Side-chain substitutions in a minibinder against RimM

The target is RimM from Betaproteobacteria, a maturation factor that helps assemble the small ribosomal subunit.

Target sequence: MQPKSVSKEDVTQQRCVILGRVGAAYGIKGWFHLHPFADDPEGWQHVPTWWISPIEPDAEGLAPWRAVVPESLRVHGDGLVVKLTHVDDRNESEALRGYWIGAPRESLPETDSDEYYWADLLGLTVVNAQGDTLGQVDRMIETGANAVLIVLDASGEQPRERLIPFVGDIVRHVDKAAGQILVDWAADW

The starting design is a helical minibinder of 67 residues: MTEEEYLSELFFESLEIVKLMKKGEATQEDRDYFLRAVDIVEDDPDFYFLLMILRRQFDIELAREAQ

The two are predicted to dock like this:
């Protein structure tokens, strides 16, 4: 079920950066958990329009996005709880479970050199402290707990995928300028 | 401590254990802890997925210890 504030034609004309994914309903008044795909989501509360999609966006951020209006956003544990305008009861918030939240890149706050959106990680080269190149980020998988980098290593005779949990104890540094991610991950893992 | 925080701690302790195994420094208590962590997270699909990623690395290192 789509939010009622947006016409269907707005859905296909937008490329968005993924901000996060809708989790379970929170309470009975239309709040829901949101799993953020960035390390500093607080500035999102000042973005006047968010976008929502039942389908995972492609590598360029294209999806059937529909506009929604955020009312409130609060930090809750490792994630957020969010209230959207016109999403007013538990049935309505549960219907959004699994949806993606996005916004146009230009509407988002700028990031410092040590901050990133997940979309900024695609294509970066993954290296470990030993100097091994493990491949390039092909995509990110969201789980309910943490994201996982899908790192494609095409350097050998057979391409291989490495699944590397996107957590601070493994991902040590993201260097957007150099186009590299430093991980604590062995080459034979 | 919340359930999510507890499960996250199990994941991070399990990761440290696999690193110790790679260095040849893990004890039997460490390996036992890893296997118990798998049992604990078994009913949480999201943490189970994450721990199964580490389980592959655990099995790699365990096989090396046997050689």
């Amino acid at each position: 079920m789509q939010p009622k504030s947006v016409s269907k034609e707005d859905v296909t004309q937008q490329r968005c950066v993924i901000l996060g994914r809708v989790g379970a309903a929170y309470g009975i008044k239309g709040w829901f958990h949101l799993h953020p795909f960035a390390d500093d989501p607080e500035g999102w509360q000042h973005v006047p329009t968010w976008w929502i999609s039942p389908i995972e966006p492609d590598a360029e951020g294209l999806a059937p996005w529909r506009a929604v209006v955020p009312e409130s956003l609060r930090v809750h544990g490792d994630g957020l709880v969010v209230k959207l305008t016109h999403v007013d009861d538990r049935n309505e918030s549960e219907a959004l479970r699994g949806y993606w939240i996005g916004a146009p890149r230009e509407s988002l706050p700028e990031t410092d050199s040590d901050e990133y959106y997940w979309a900024d990680l695609l294509g970066l080269t993954v290296v470990n402290a030993q100097g091994d190149t493990l491949g390039q980020v092909d995509r990110m998988i969201e789980t309910g707990a943490n994201a996982v980098l899908i790192v494609l290593d095409a350097s050998g005779e057979q391409p291989r995928e490495r699944l590397i949990p996107f957590v601070g104890d493994i991902v040590r540094h993201v260097d957007k300028a150099a186009g590299q991610i430093l991980v604590d991950w062995a080459a034979d893992w | 401590m919340t359930e999510e925080e507890y499960l996250s701690e199990l994941f991070f302790e399990s990761l440290e254990i696999v690193k110790l195994m790679k260095k040849g420094e893990a004890t039997q208590e460490d390996r036992d802890y890893f296997l118990r962590a798998v049992d604990i997270v078994e009913d949480d699909p999201d943490f189970y997925f994450l721990l199964m990623i580490l389980r592959r690395q655990f099995d790699i290192e365990l096989a090396r210890e046997a050689q």

The site combines strand residues of the target, including Val148, Leu163 and Pro165, with loops that carry Thr143 to Asn146, Val167 to Ile170, and Asp184 to Trp189. The binder meets it with helices 1 and 3, and every residue numbered above 67 belongs to the target. All structures and binding outcomes here are computed predictions, and none comes from an experiment. Each round alters the best design so far, called the parent.

Round 1 makes Gln57Phe in helix 3, and predicted binding is weaker. Both side chains lie against the target's Trp185 and Trp189, but with phenylalanine the binder's Arg56 and Glu61 lose their hydrogen bonds to Trp189. The rigid ring may disturb how its neighbors sit. Gln57 stays.

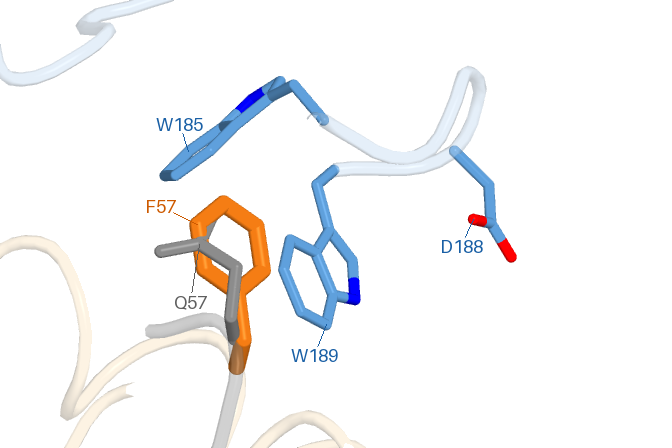
Gln57Phe, with the old side chain in gray, the new one in orange, and target residues Trp185, Asp188 and Trp189 in blue. These views use one predicted model apiece and draw its polar contacts as dashes; the description keeps to bonds found in a majority of the models.

Round 2 tries Lys22Ile in helix 1, and predicted affinity decreases sharply. Lys22 rests on the target's Ala186 and Trp189 and forms a salt bridge with Asp188. Isoleucine cannot pair with that charge, which may matter, but the variant has no reliably modelled position from which to read new contacts.

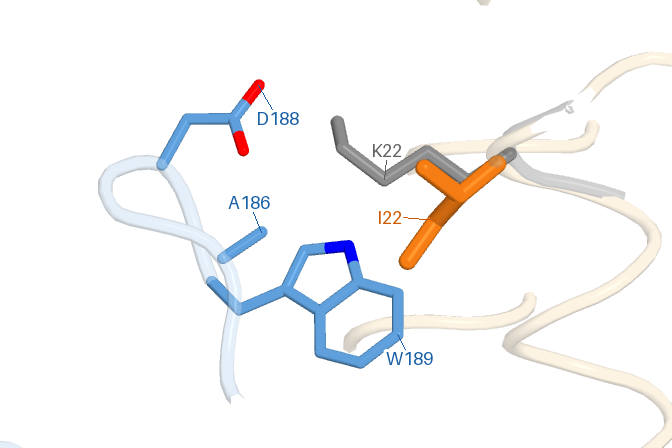
Lys22Ile, overlaid on the parent's pose, with target Ala186, Asp188 and Trp189.

In round 3, Phe47Trp in helix 3 scores above the parent and is carried forward. Either ring covers the target's Ala145. Elsewhere, the binder's Lys19 is no longer near the like-charged Arg172, while Ile53 leaves Trp185 and Arg56 loses its hydrogen bond to the Trp189 backbone. The broader ring may cover the loop better, though these mixed changes do not clearly explain the gain.

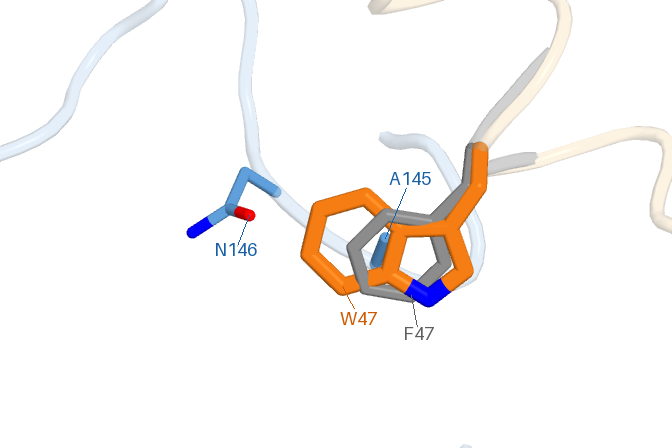
Phe47Trp beside target Ala145 and Asn146.

Round 4 introduces Phe11Ala in helix 1, and predicted binding is greatly reduced. Phe11 sits against the target's Pro165, whereas alanine makes no lasting contact. Aromatic faces pair well with proline rings, and a new contact between the binder's Leu50 and Pro165 apparently cannot compensate.

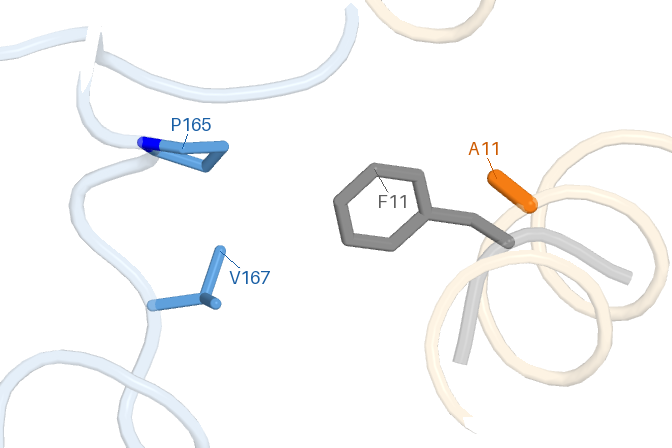
Phe11Ala with target Pro165 and Val167.

Round 5 combines Lys22His and Gln57Pro. Predicted affinity increases greatly, and the variant becomes the parent. His22 keeps contact with the target's Trp189 but gives up Ala186 and the Asp188 salt bridge, so that bridge is dispensable here, and its loss alone is unlikely to explain round 2. Pro57, like glutamine, touches Trp185 and Trp189. Along helix 3, Phe49 gains contact with Leu163, Ile53 with Trp185, and Ile60 with Asp188. Proline can bend a helix and might seat this one more closely, but neither substitution can be credited alone.

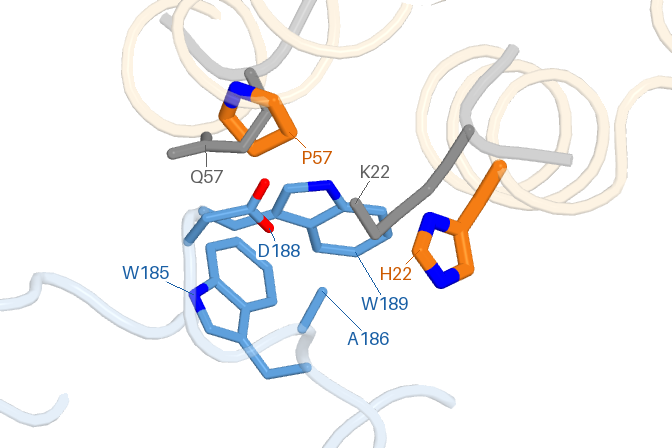
Lys22His and Gln57Pro with target Trp185, Ala186, Asp188 and Trp189.

With Glu65Leu in round 6, predicted binding is essentially unchanged. Near the end of helix 3, neither side chain holds a contact with the target, which probably explains the indifference. The parent keeps Glu65.

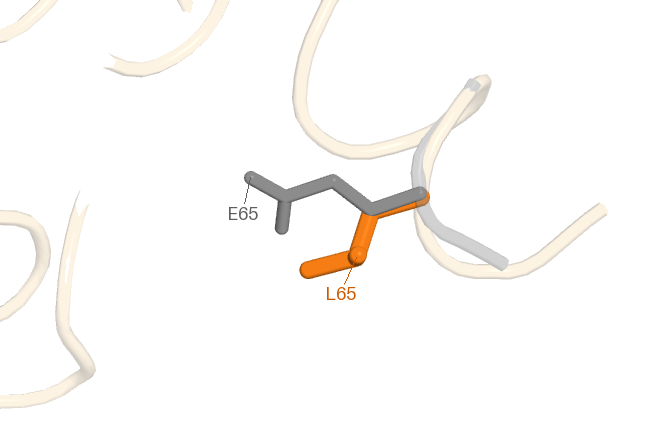
Glu65Leu, with no target residue near enough to draw.

Round 7 pairs Leu54Val with Pro57Ala in helix 3 and scores about level with the parent, which is retained. Leu54 lies on the target's Trp185, while valine only grazes Pro165. Ala57 keeps Trp189 but loses Trp185. Other contacts shift both ways: the binder's Arg56 gains a hydrogen bond to the Trp189 backbone, and Asp46 loses its bond to Gly144. Proline thus seems replaceable in this pairing, although opposing effects could be cancelling.

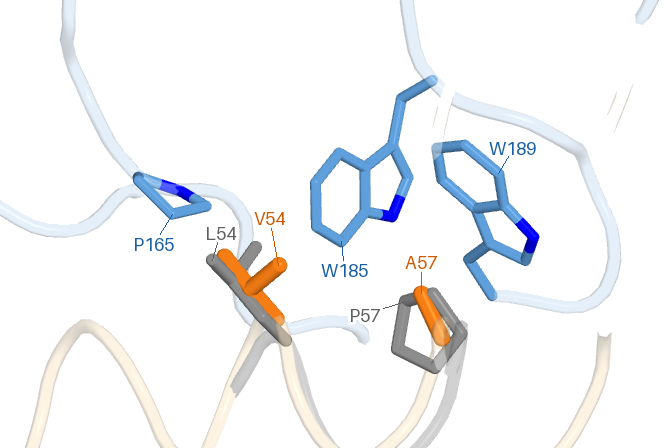
Leu54Val and Pro57Ala with target Pro165, Trp185 and Trp189.

Round 8 makes Ile53Met in helix 3, and predicted binding is much weaker. Ile53 nestles among the target's Val148, Leu163, Pro165 and Trp185. Methionine meets the same strand residues but misses Trp185, and the binder's Asp46 loses its hydrogen bond to Gly144. Both side chains are hydrophobic, so the compact, branched shape of isoleucine is probably what suits this patch.

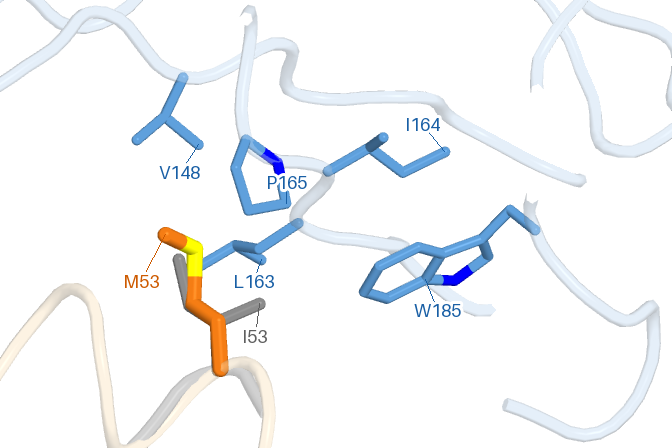
Ile53Met among target Val148, Leu163, Ile164, Pro165 and Trp185.

In round 9, Phe11Leu scores far below the parent. Leucine loses the target's Pro165 and merely brushes Asn146, while the binder's Phe12 comes away from Val167. Together with the alanine result, this suggests that position 11 needs the reach or flat face of an aromatic ring.

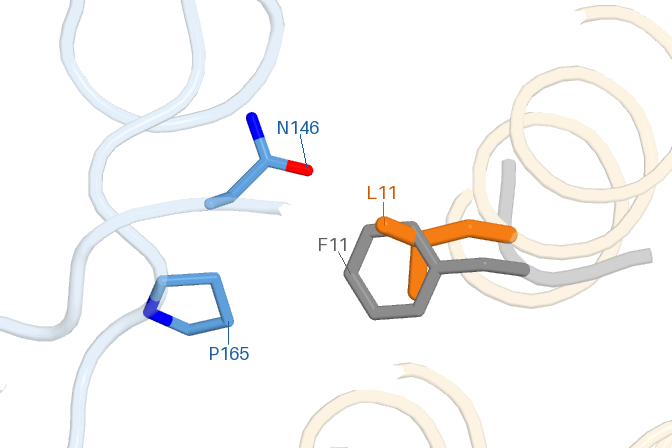
Phe11Leu with target Asn146 and Pro165.

Round 10 tries Leu7Phe in helix 1, and predicted affinity stays about the same. Neither residue engages the target consistently, so the added ring seems to have nothing to act on. It is not kept.

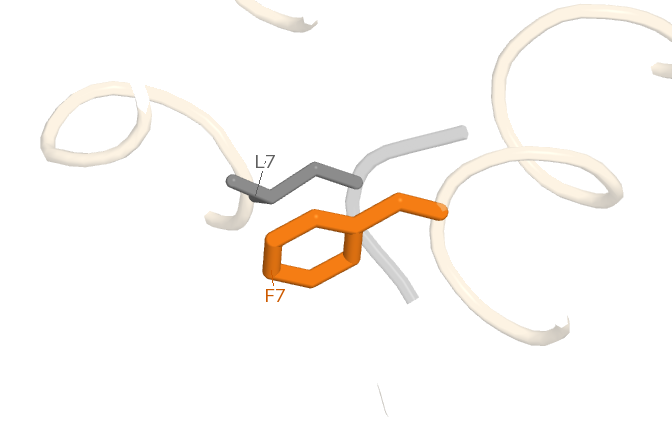
Leu7Phe, with no target residue within drawing range.

Round 11 brings Phe12Ile to helix 1, leaving predicted binding about unchanged and the parent in place. Phe12 touches the target's Val167 and Asp169, while isoleucine retains only Asp169, and the binder's Glu16 comes near that same acid. Position 12 appears less demanding than position 11.

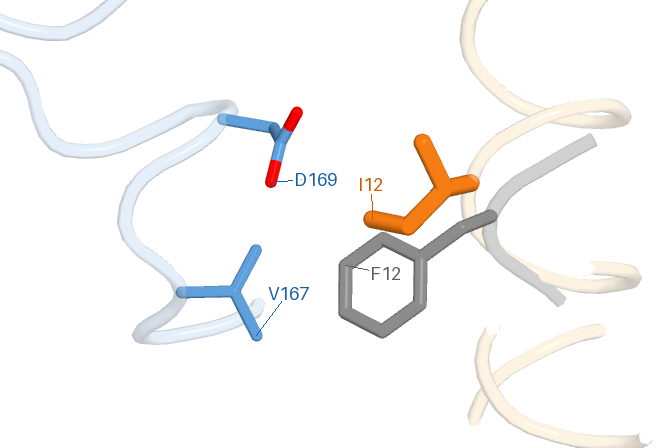
Phe12Ile beside target Val167 and Asp169.

Round 12 combines Leu54Glu and Glu61Leu in helix 3, and predicted affinity decreases steeply. In the parent, Leu54 contacts the target's Trp185, and Glu61 touches and hydrogen bonds to Trp189. The variant cannot be placed on the target with confidence. Putting a charge against a hydrophobic ring could be costly, as could removing the hydrogen bond, and this round cannot separate them.

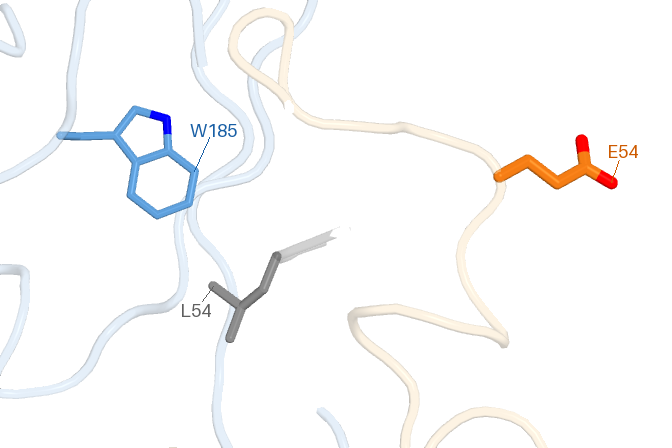
Leu54Glu, overlaid on the parent's pose, with target Trp185.

In round 13, Leu7Phe with Phe12His scores roughly the same as the parent, and neither is adopted. Position 7 again stays out of the interface. His12 keeps the contact with the target's Val167 and hydrogen bonds to Asp169. A new hydrogen bond need not help, perhaps because both partners must give up water to form it.

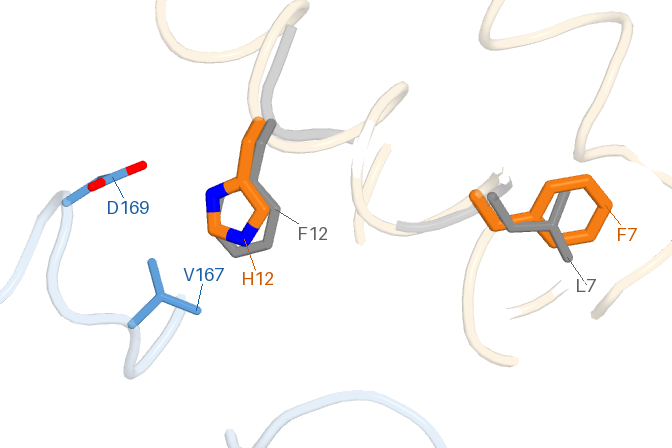
Leu7Phe and Phe12His, with target Val167 and Asp169.

Round 14 makes Leu50Gln in helix 3. Predicted binding is improved, and this variant becomes the parent. Leucine simply leans on the target's Asn146. Glutamine lies against Ala145 and Asn146 and hydrogen bonds to Thr143 and to both the side chain and backbone of Asn146, although the binder's Asp46 stops touching Thr143. An amide can both donate and accept hydrogen bonds, which likely suits this polar loop.

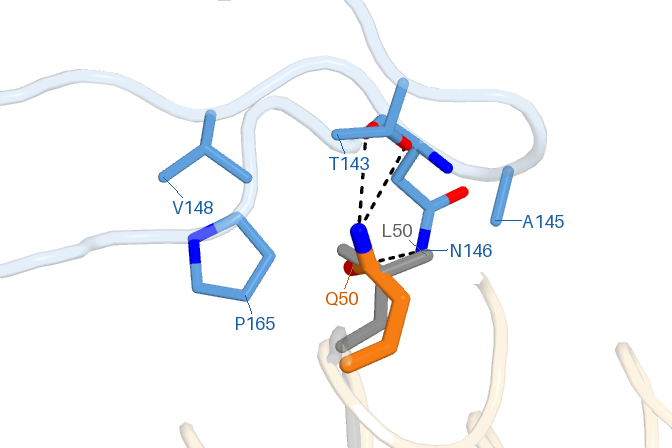
Leu50Gln with target Thr143, Ala145, Asn146, Val148 and Pro165.

Round 15 pairs Leu15Lys in helix 1 with Leu54Tyr, and predicted binding is far weaker. Lys15 keeps the target's Ile170 and adds a salt bridge to Asp169, while Tyr54 reaches Ile170 and Trp189 as well as Trp185. However, the binder's Phe12 loses Val167 and Asp169, and Pro57 loses Trp185. One or both of the longer side chains may gain contacts by pushing neighbors off the target.

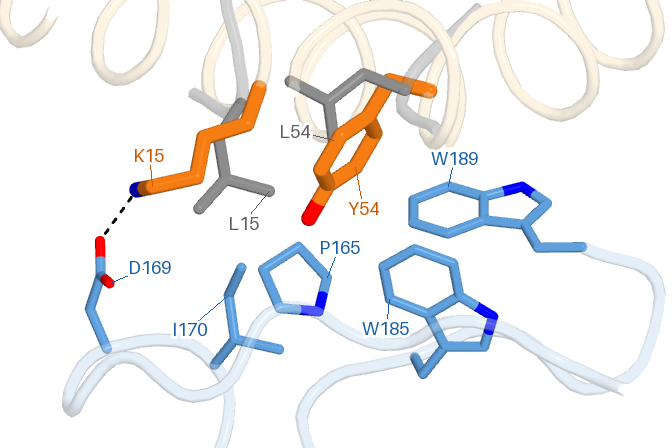
Leu15Lys and Leu54Tyr with target Pro165, Asp169, Ile170, Trp185 and Trp189.

Round 16 introduces Arg56Ser and Arg64Glu in helix 3, and predicted binding is strongly reduced. Arg56 lies on the target's Trp189, despite the like-charged Arg160 nearby, and Arg64 forms a salt bridge with Asp188. Neither replacement keeps a stable contact, and among other shifts the binder's Pro57 and Ile60 lose Trp185 and Asp188, respectively. Lost packing and charge reversal near Asp188 are both plausible causes.

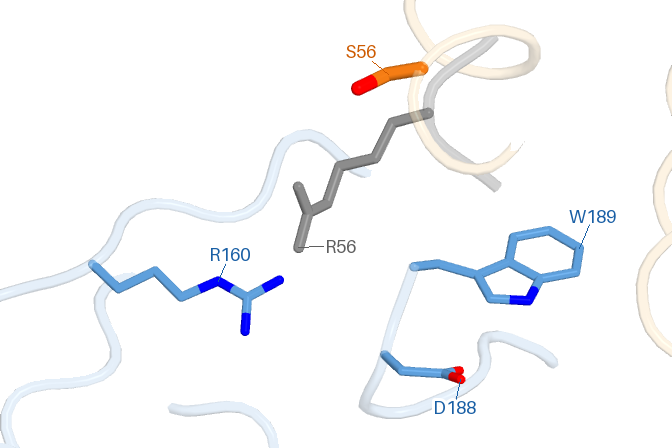
Arg56Ser with target Arg160, Asp188 and Trp189.

The best design is the one from round 14, carrying Lys22His, Phe47Trp, Leu50Gln and Gln57Pro. It scores far above the start, and its interface is predicted with confidence.

Its sequence: MTEEEYLSELFFESLEIVKLMHKGEATQEDRDYFLRAVDIVEDDPDWYFQLMILRRPFDIELAREAQ

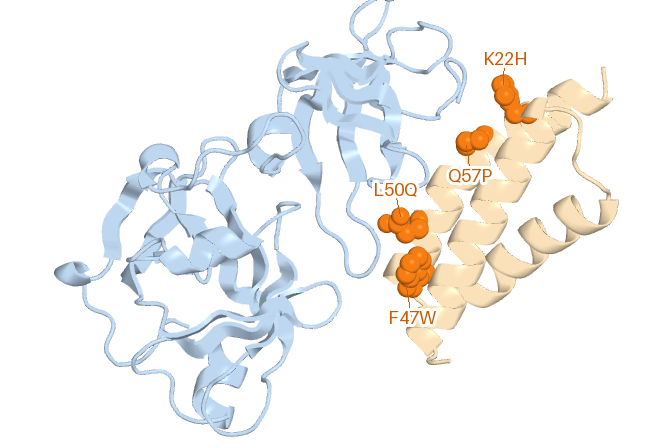
The final complex, with the target in pale blue, the binder in pale orange, and side chains that differ from the start as orange spheres.

Against this target, the predictions favor a closely fitted hydrophobic center, with an aromatic residue at binder position 11 on Pro165 and isoleucine at 53 among Val148, Leu163, Pro165 and Trp185. At the target's Thr143 to Asn146 loop, they prefer tryptophan at 47 and a hydrogen-bonding glutamine at 50. Around Trp185 and Trp189, they favor His22 and Pro57 as a pair, although Ala57 with Val54 does about as well. Paired substitutions also support, less directly, keeping modest hydrophobic residues at 15 and 54, Arg56 and Glu61 against Trp189, and Arg64 opposite Asp188.

The predictions disfavor smaller aliphatic residues at 11, isoleucine at 22, methionine at 53 and phenylalanine at 57, along with the tested combinations that put charge or bulk at 15 and 54. Position 12 tolerates the alternatives tried, and the substitutions at 7 and 65, outside the interface, bring no predicted gain.